User: The target, an archaeal ACT domain-containing protein, is MQEIQVLVKDKPGELARVTEILGDHGINIRGISSDTRKRGDSFLRIVVNKEDQEKATSLLSISGGYKVKTNTLLFLSLINRPGELAKVAKLLAKQGINVESIYLRGSKKGLSGRPETEVVMNVSDLSGAQKLLKSFVVKK
The starting nanobody is QVQLQESGGGLVQAGGSLRLSCAASGNISIFNSMGWYRQAPGKEREFVAGIFGTDPNYADSVKGRFTISRDNAKNTVYLQMNSLKPEDTAVYYCAAQAGVDGRAYWGQGTQVTVSS

The predicted pose of the binder on its target:
């Protein structure tokens, strides 16, 4: 599963324009965040359904005129209780793997009988993190 | 398609033990969340025991008597049931899920009957 990064100017209305392009073509946004760069530029991080990834990338780059990049994200499933994320963060730190971005996606009761949550990360060493965290990794 | 098949049920005397097995036809390591549920006649299906990775969790009614474990190499999840009581009588179902937004897979169930 990939994240679409869209480079935008740090101006009012850029989020609206990007989301309107996708919405006008029937593409549901499953996740979105914004990040401001040092020079007043920002980028939007957008997650869509897997079947829409190529279409969304194409629409934003060709029709929208945006600079677009894709990154493969690490998806983890954790028990939603104190200390679980810290456990993962310590494992990554011990192996020298930097967490460049992270966000949590809702919590639901899992089949283990406990609240579970999905954690999405952009990490400095994806393959290393996948090996290290094999028991937590989910594919999407 | 992943299929789950329970085995090890049967008739047992109160105070006895049974070991349930849940064999998966696919790679079990993709399932972070697995569990055992049970349904007695006229009742709703209820949680018995679960395992997230290697981290177990139990319903209060079975805590200390039942033990869940998994063996990824054998694609199998186990439920060791000790000190069985008549109220443990039910159909026991195995369930598995890769993440909370993933598809849940259920077995067909195995009958456990505890006679007094």
């Amino acid at each position: 599963m990939q994240e679409i990064q869209v480079l935008v100017k740090d101006k009012p209305g850029e989020l609206a324009r990007v989301t309107e392009i996708l919405g006008d073509h029937g593409i549901n946004i499953r996740g979105i965040s914004s990040d401001t760069r040092k020079r007043g530029d920002s980028f939007l991080r957008i997650v869509v359904n897997k079947e829409d990834q190529e279409k969304a990338t194409s629409l934003l780059s060709i029709s929208g005129g945006y600079k677009v990049k894709t990154n493969t994200l690490l998806f983890l499933s954790l028990i939603n209780r104190p200390g679980e994320l810290a456990k993962v963060a310590k494992l990554l730190a011990k192996q020298g793997i930097n967490v460049e971005s992270i966000y949590l996606r809702g919590s639901k009761k899992g089949l283990s009988g406990r609240p579970e949550t999905e954690v999405v990360m952009n990490v400095s060493d994806l393959s290393g993190a996948q090996k290290l965290l094999k028991s937590f990794v989910v594919k999407k | 398609q992943v299929q789950l098949q329970e085995s090890g049920g049967g008739l047992v005397q109160a105070g006895g033990s049974l070991r349930l097995s849940c064999a998966a036809s696919g790679n079990i390591s993709i399932f972070n969340s697995m569990g055992w549920y049970r349904q007695a006649p006229g009742k709703e299906r209820e949680f018995v025991a679960g395992i997230f990775g290697t981290d177990p969790n139990y319903a209060d009614s079975v805590k200390g008597r039942f033990t869940i474990s998994r063996d990824n190499a054998k694609n199998t999840v186990y439920l060791q049931m000790n000190s069985l009581k008549p109220e443990d009588t039910a159909v026991y179902y195995c369930a598995a899920q890769a993440g909370v937004d993933g598809r849940a897979y259920w077995g067909q169930g195995t009958q456990v009957t505890v006679s007094s």
Where does it sit?

Advisor: On the target's Ser77–Ile79 strand, Arg81, and the stretch from Lys108 to Glu118, where several binder residues gather around the target's Leu111. Numbering is sequential along each chain. All structures and outcomes here are computed predictions, not binding measurements.

User: The first step is p.Asn32Gln in CDR1, where the binder's Asn32 rests against the target's Ser77. Does it reduce affinity?

Advisor: Yes, predicted affinity falls sharply, and no reliable pose emerges. The longer amide may not fit in this setting.

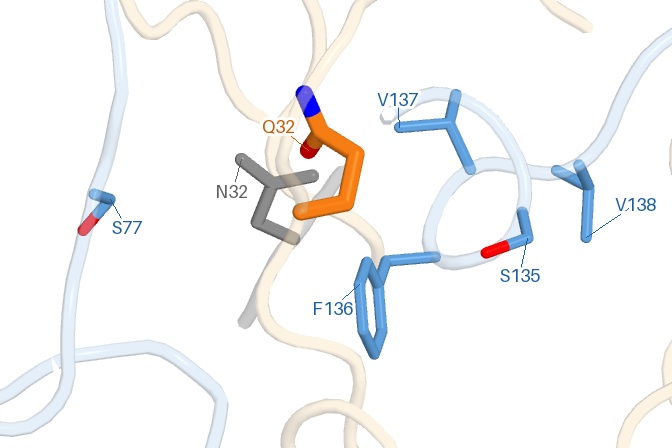
The binder's p.Asn32Gln near target Ser77 and Ser135–Val138, with the old side chain gray, the new one orange and target residues blue. In every panel, a dashed line is a polar contact in that particular model; the text follows the consensus of the predictions, so the two can differ.

User: Take p.Asn32Pro/p.Ser33Asn/p.Ile51Val. Beside Asn32, Ser33 hydrogen-bonds to the target's Glu116 and its Leu111 and Ser112 backbone, while CDR2's Ile51 grazes Ser112. Gain, loss or no change?

Advisor: A large predicted loss, with no dependable pose. Proline could distort CDR1 and asparagine could upset serine's bonds, but their effects are inseparable here.

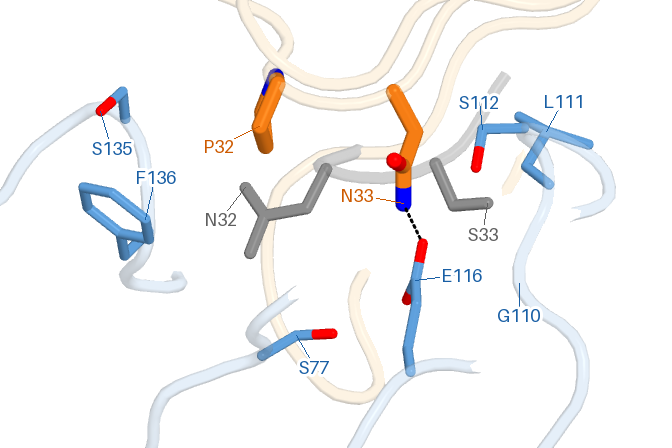
The p.Asn32Pro/p.Ser33Asn replacements near target Ser77, Leu111, Ser112 and Glu116.

User: In CDR2, Gly50 skims the target's Leu111 and Ser112, Phe52 lies against Ser77–Ile79 and Glu116, and Pro56's backbone bonds to Arg114. Does p.Gly50Met/p.Phe52Tyr/p.Pro56Leu weaken or strengthen the grip?

Advisor: It weakens the predicted grip greatly, leaving the placement uncertain. All three add bulk, so crowding is plausible.

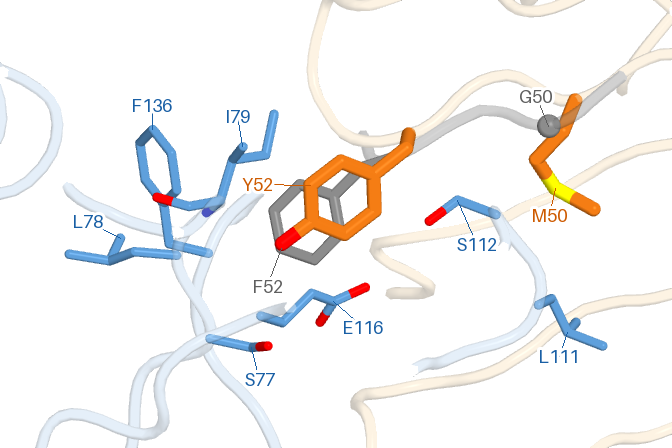
The p.Gly50Met/p.Phe52Tyr replacements near target Ser77–Ile79, Leu111 and Ser112.

User: Tell me whether p.Asn32Asp, again at the contact with target Ser77, binds better or worse than the starting design.

Advisor: Far worse in the prediction, with no trustworthy pose. Aspartate keeps the size but adds charge and loses a hydrogen-bond donor, which may matter here.

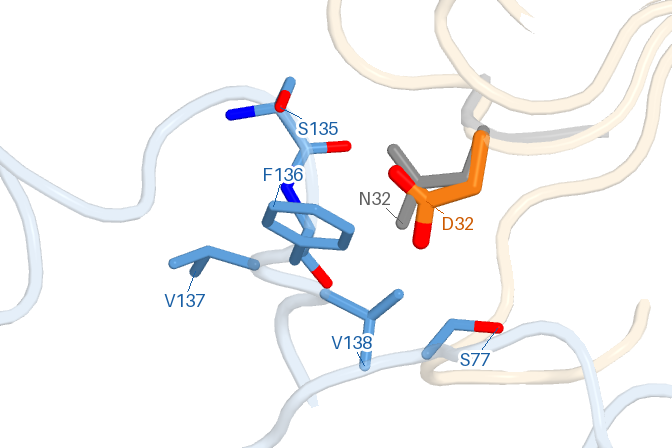
The p.Asn32Asp variant, laid onto the earlier pose, near target Ser77 and Ser135–Val138.

User: CDR1's Gly35 brushes the target's Leu111, and CDR2's Asp55 touches Ile79 and forms salt bridges with Arg81 and Arg114. Does p.Gly35Gln/p.Asp55Lys reduce affinity?

Advisor: Yes, modelled affinity decreases and the pose is unresolved. Lysine would face two repelling arginines, though glutamine could also crowd Leu111.

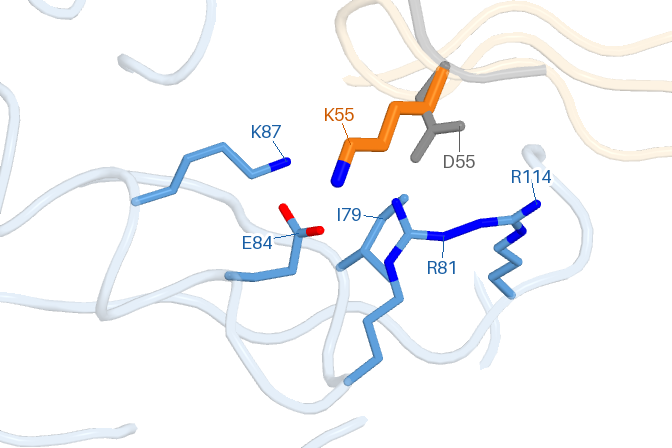
The p.Asp55Lys replacement, laid onto the earlier pose, near target Ile79, Arg81 and Arg114.

User: CDR3's Ala104 only just reaches the target's Leu111. Gain, loss or no change from p.Ala104Ser?

Advisor: A predicted loss. Serine still grazes Leu111, but the pose shifts: the binder's Val100 leaves target Lys108 and Glu116, and its Asp101 loses a salt bridge to Lys108. Why one hydroxyl does this is unclear.

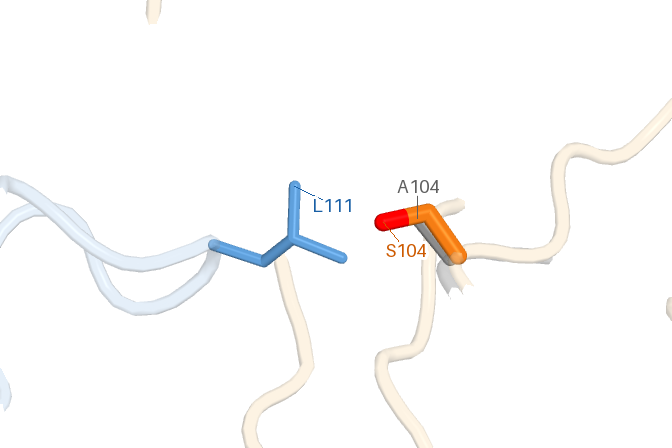
The p.Ala104Ser replacement beside target Leu111, with the old binder laid onto the new pose.

User: CDR1's Met34 lightly touches the target's Leu111 and Ser112, and Phe52 covers Ser77–Ile79 and Glu116. Does p.Met34Leu/p.Phe52His weaken or strengthen the grip?

Advisor: It strengthens the predicted grip, and this becomes the current lead. His52 retains the ring's packing and adds hydrogen bonds to Ser77's side chain and backbone, while Leu34 stays peripheral. Histidine looks the likelier cause, though it is not tested alone.

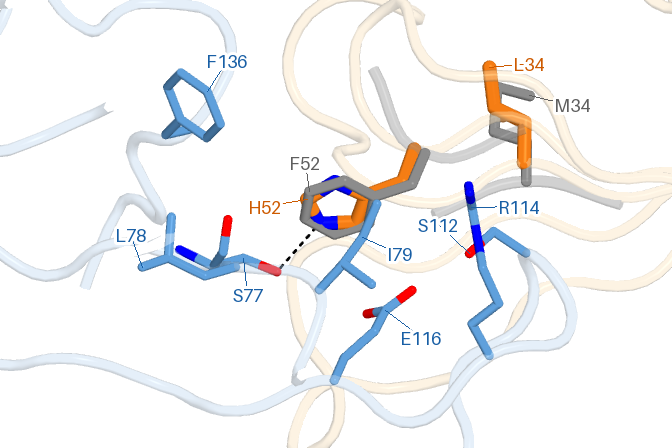
The p.Met34Leu/p.Phe52His replacements near target Ser77–Ile79, Ser112 and Glu116.

User: CDR2's Gly53 scarcely meets the target's Ser135. Tell me whether p.Gly53Val binds better or worse than the current lead.

Advisor: Better, as modelled, so it is kept. Val53 nestles against target Ser135 and Phe136, and the binder's His52 now reaches Phe136 too. Valine probably fills vacant space beside this helix with nonpolar surface.

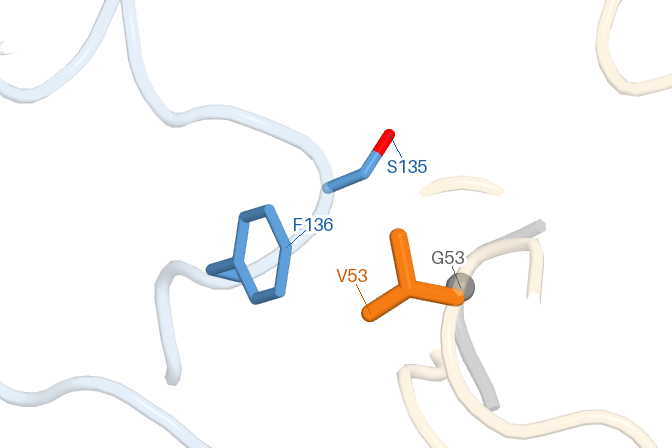
The p.Gly53Val replacement beside target Ser135 and Phe136.

User: Asn32 now touches the target's Ser77 and bonds to its Ser135–Val137 backbone. Leu34 grazes Leu111 and Ser112, and CDR3's Asp101 pairs with Lys108 but sits near the like-charged Glu118. Does p.Asn32Gln/p.Leu34Met/p.Asp101Tyr reduce affinity?

Advisor: No, predicted affinity increases, and all three are carried forward. Tyr101 spreads over target Arg105, Gly106, Lys108 and Glu118 and bonds to Gly106's backbone, perhaps also relieving repulsion. Gln32 packs against Ser77 and Phe136 and bonds to the Ser135 and Val137 backbone, while the restored Met34 remains marginal. The binder's Ser33 loses its bonds to the target backbone. Credit cannot be divided, but glutamine, harmful alone earlier, is accommodated in this background.

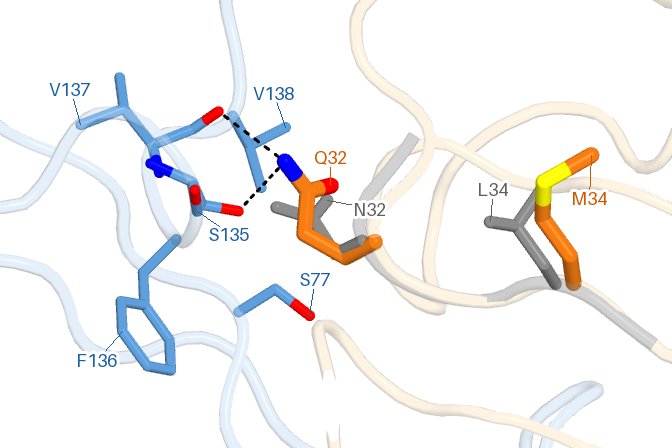
The p.Asn32Gln/p.Leu34Met replacements near target Ser77 and Ser135–Val138.

User: Asp55 still touches the target's Ile79 and bridges Arg81 and Arg114, with Glu84 nearby. Gain, loss or no change from p.Asp55Gln?

Advisor: No real change is predicted, so aspartate stays. Gln55 keeps Ile79 and hydrogen-bonds to Arg81. That bond, plus relief from Glu84's negative charge, may offset the lost salt bridges.

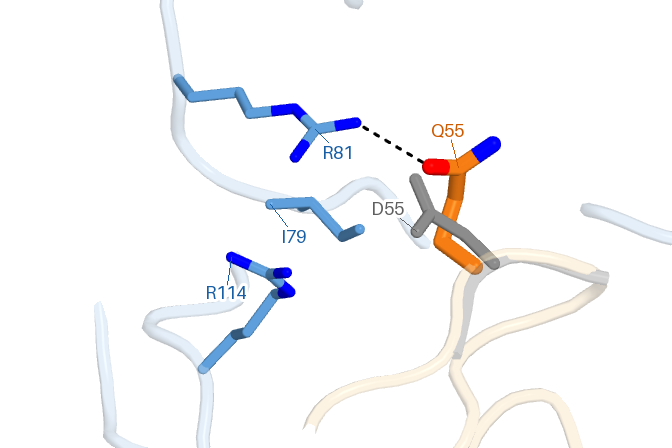
The p.Asp55Gln replacement near target Ile79, Arg81 and Arg114.

User: Ser33 now leans on the target's Leu111 and bonds to Glu116. Does p.Ser33Arg weaken or strengthen the grip?

Advisor: It weakens the computed grip. Arg33 trades those partners for Ser77 and the Ser135 and Val137 backbone, while the binder's Gln32 loses its Ser77 contact and Ser135 bond. The long side chain seems to compete with its neighbor.

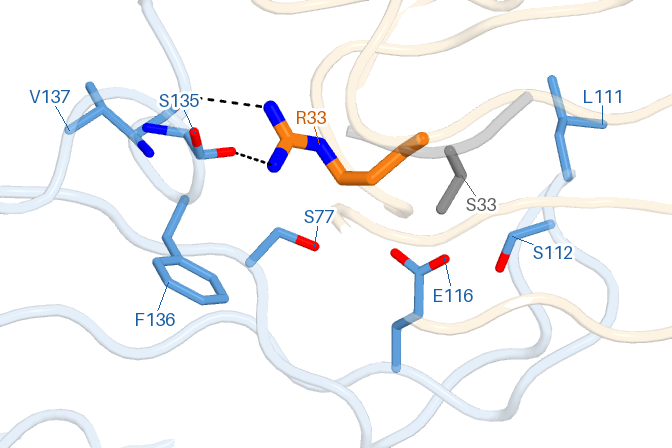
The p.Ser33Arg replacement near target Ser77, Leu111, Glu116 and Ser135–Val137.

User: CDR1's Ile30 now rests on the target's Lys134. Tell me whether p.Ile30Leu binds better or worse.

Advisor: Neither; predicted binding is about equal, and isoleucine stays. Leu30 touches Ser135 instead, apparently swapping one modest contact for another.

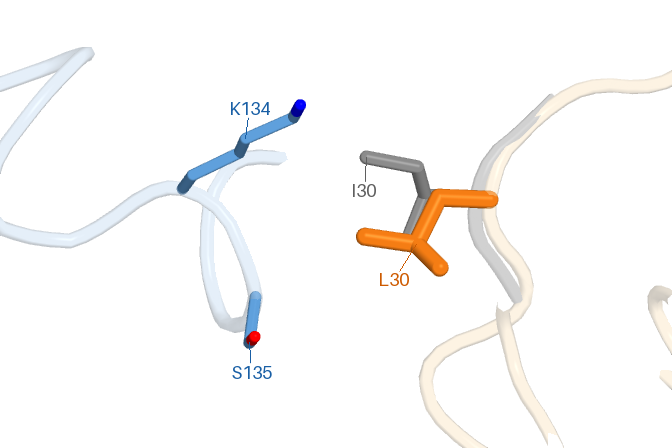
The p.Ile30Leu replacement near target Lys134 and Ser135.

User: Tyr101 covers the target's Arg105, Gly106, Lys108 and Glu118. Does p.Tyr101Trp reduce affinity?

Advisor: No, modelled affinity seems steady, and tyrosine remains. Trp101 covers the same residues, bonding to Arg105's backbone instead of Gly106's. Either ring appears to suit their long side chains.

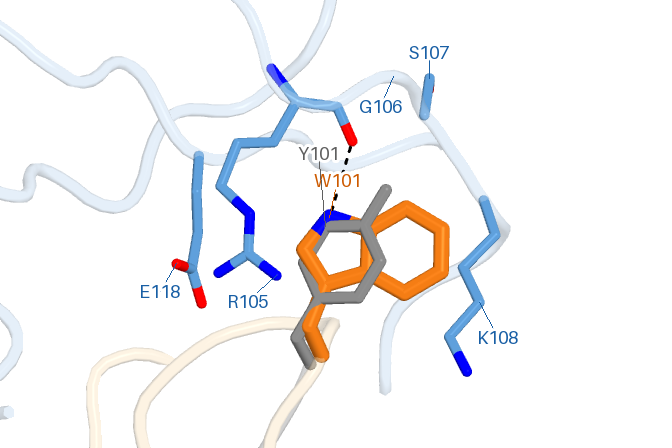
The p.Tyr101Trp replacement near target Arg105–Lys108 and Glu118.

User: Tyr101 holds that same patch, and Gly50 skims the target's Leu111 and Ser112. Gain, loss or no change from p.Gly50Asn/p.Tyr101Asp?

Advisor: A large predicted loss, without a credible pose. Removing the ring may hurt, but earlier leads docked with Asp101. Both variants that enlarge Gly50 fare badly, hinting at limited room, though neither isolates it.

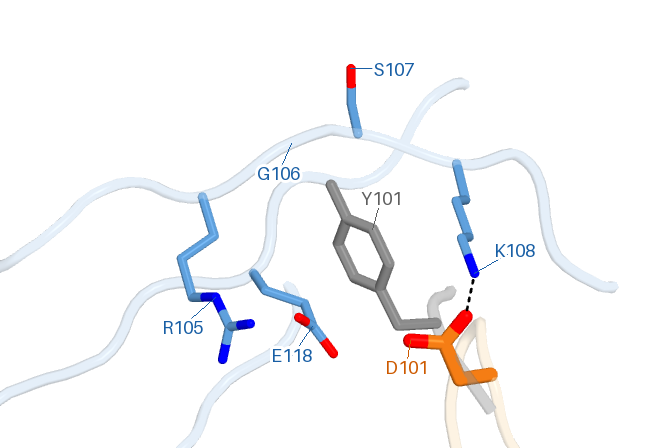
The p.Tyr101Asp replacement near target Arg105–Lys108 and Glu118.

User: Gly35 brushes the target's Leu111, and Asp55 engages Ile79, Arg81 and Arg114. Does p.Gly35His/p.Asp55Gly weaken or strengthen the grip?

Advisor: It weakens the predicted grip severely. His35 presses on Leu111 and Ser112, Gly55 has no stable contact, and the pose moves, taking the binder's Gln32 toward target Phe75 and Leu76. Crowding at 35, lost anchoring at 55, or both could be responsible.

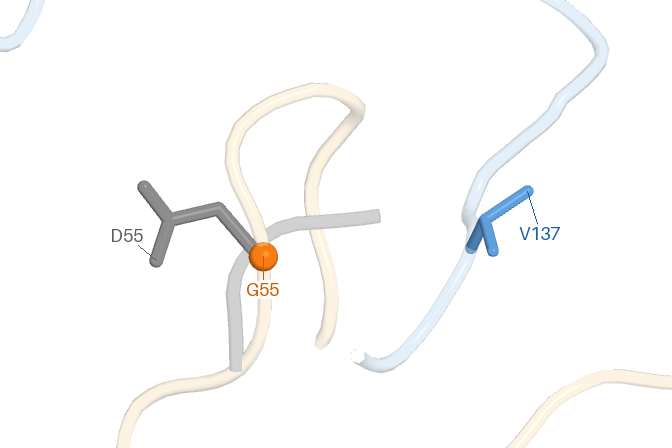
The p.Asp55Gly replacement with target Val137, the old binder laid onto the new pose.

User: CDR2's Asn57 bonds to the target's Ser112 backbone and touches Arg114. Tell me whether p.Asn57Tyr binds better or worse.

Advisor: Neither; computed binding looks about equal, so asparagine stays. Tyr57 lies against Gly113 and Arg114, and this packing may compensate for the lost bond.

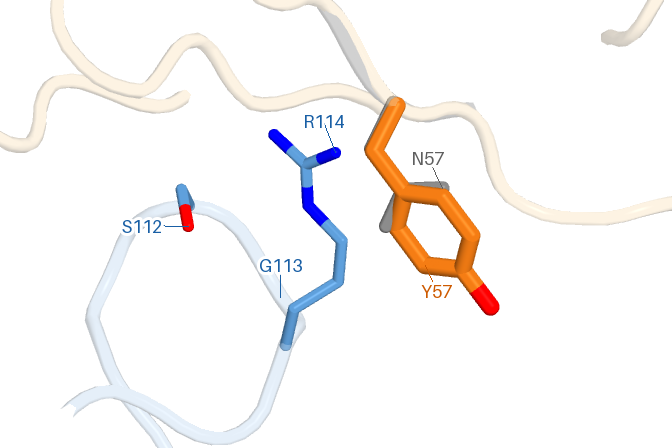
The p.Asn57Tyr replacement near target Ser112–Arg114.

User: Which design is best overall?

Advisor: The one carrying p.Asn32Gln/p.Phe52His/p.Gly53Val/p.Asp101Tyr, predicted to bind far better than the start, with a confidently modelled interface: QVQLQESGGGLVQAGGSLRLSCAASGNISIFQSMGWYRQAPGKEREFVAGIHVTDPNYADSVKGRFTISRDNAKNTVYLQMNSLKPEDTAVYYCAAQAGVYGRAYWGQGTQVTVSS

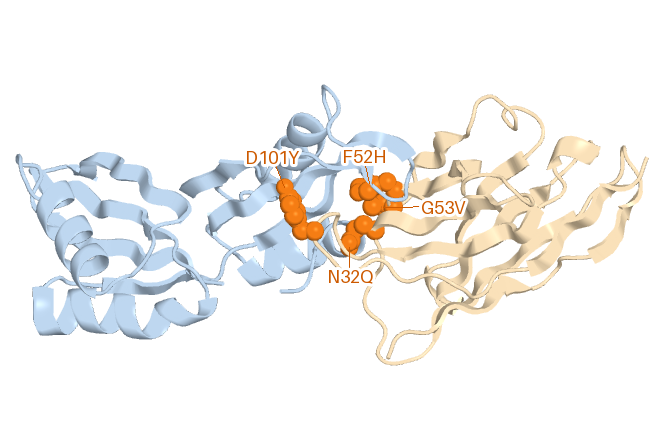
The final complex, with the target pale blue, the binder pale orange and side chains that differ from the start as orange spheres.

User: What does this target want from a binder?

Advisor: The predictions favor histidine at binder position 52, packing and bonding along target Ser77–Ile79, and a compact nonpolar residue at 53 against Ser135 and Phe136. They favor an aromatic ring at 101 over Arg105, Lys108 and Glu118, aspartate or glutamine at 55 facing Arg81, and serine at 33 beside Glu116. Position 32 suits an amide that bonds to the target backbone, with glutamine dependent on its surroundings. The binder's Tyr37, Phe47, Ala95 and Gln97 cradle target Leu111–Gly113, though none is varied, while positions 30 and 57 allow some latitude.

They disfavor Asp32, Arg33 and Ser104 in the binder. Evidence from combined replacements also cautions against enlarging Gly35 or Gly50, and against lysine or glycine at 55.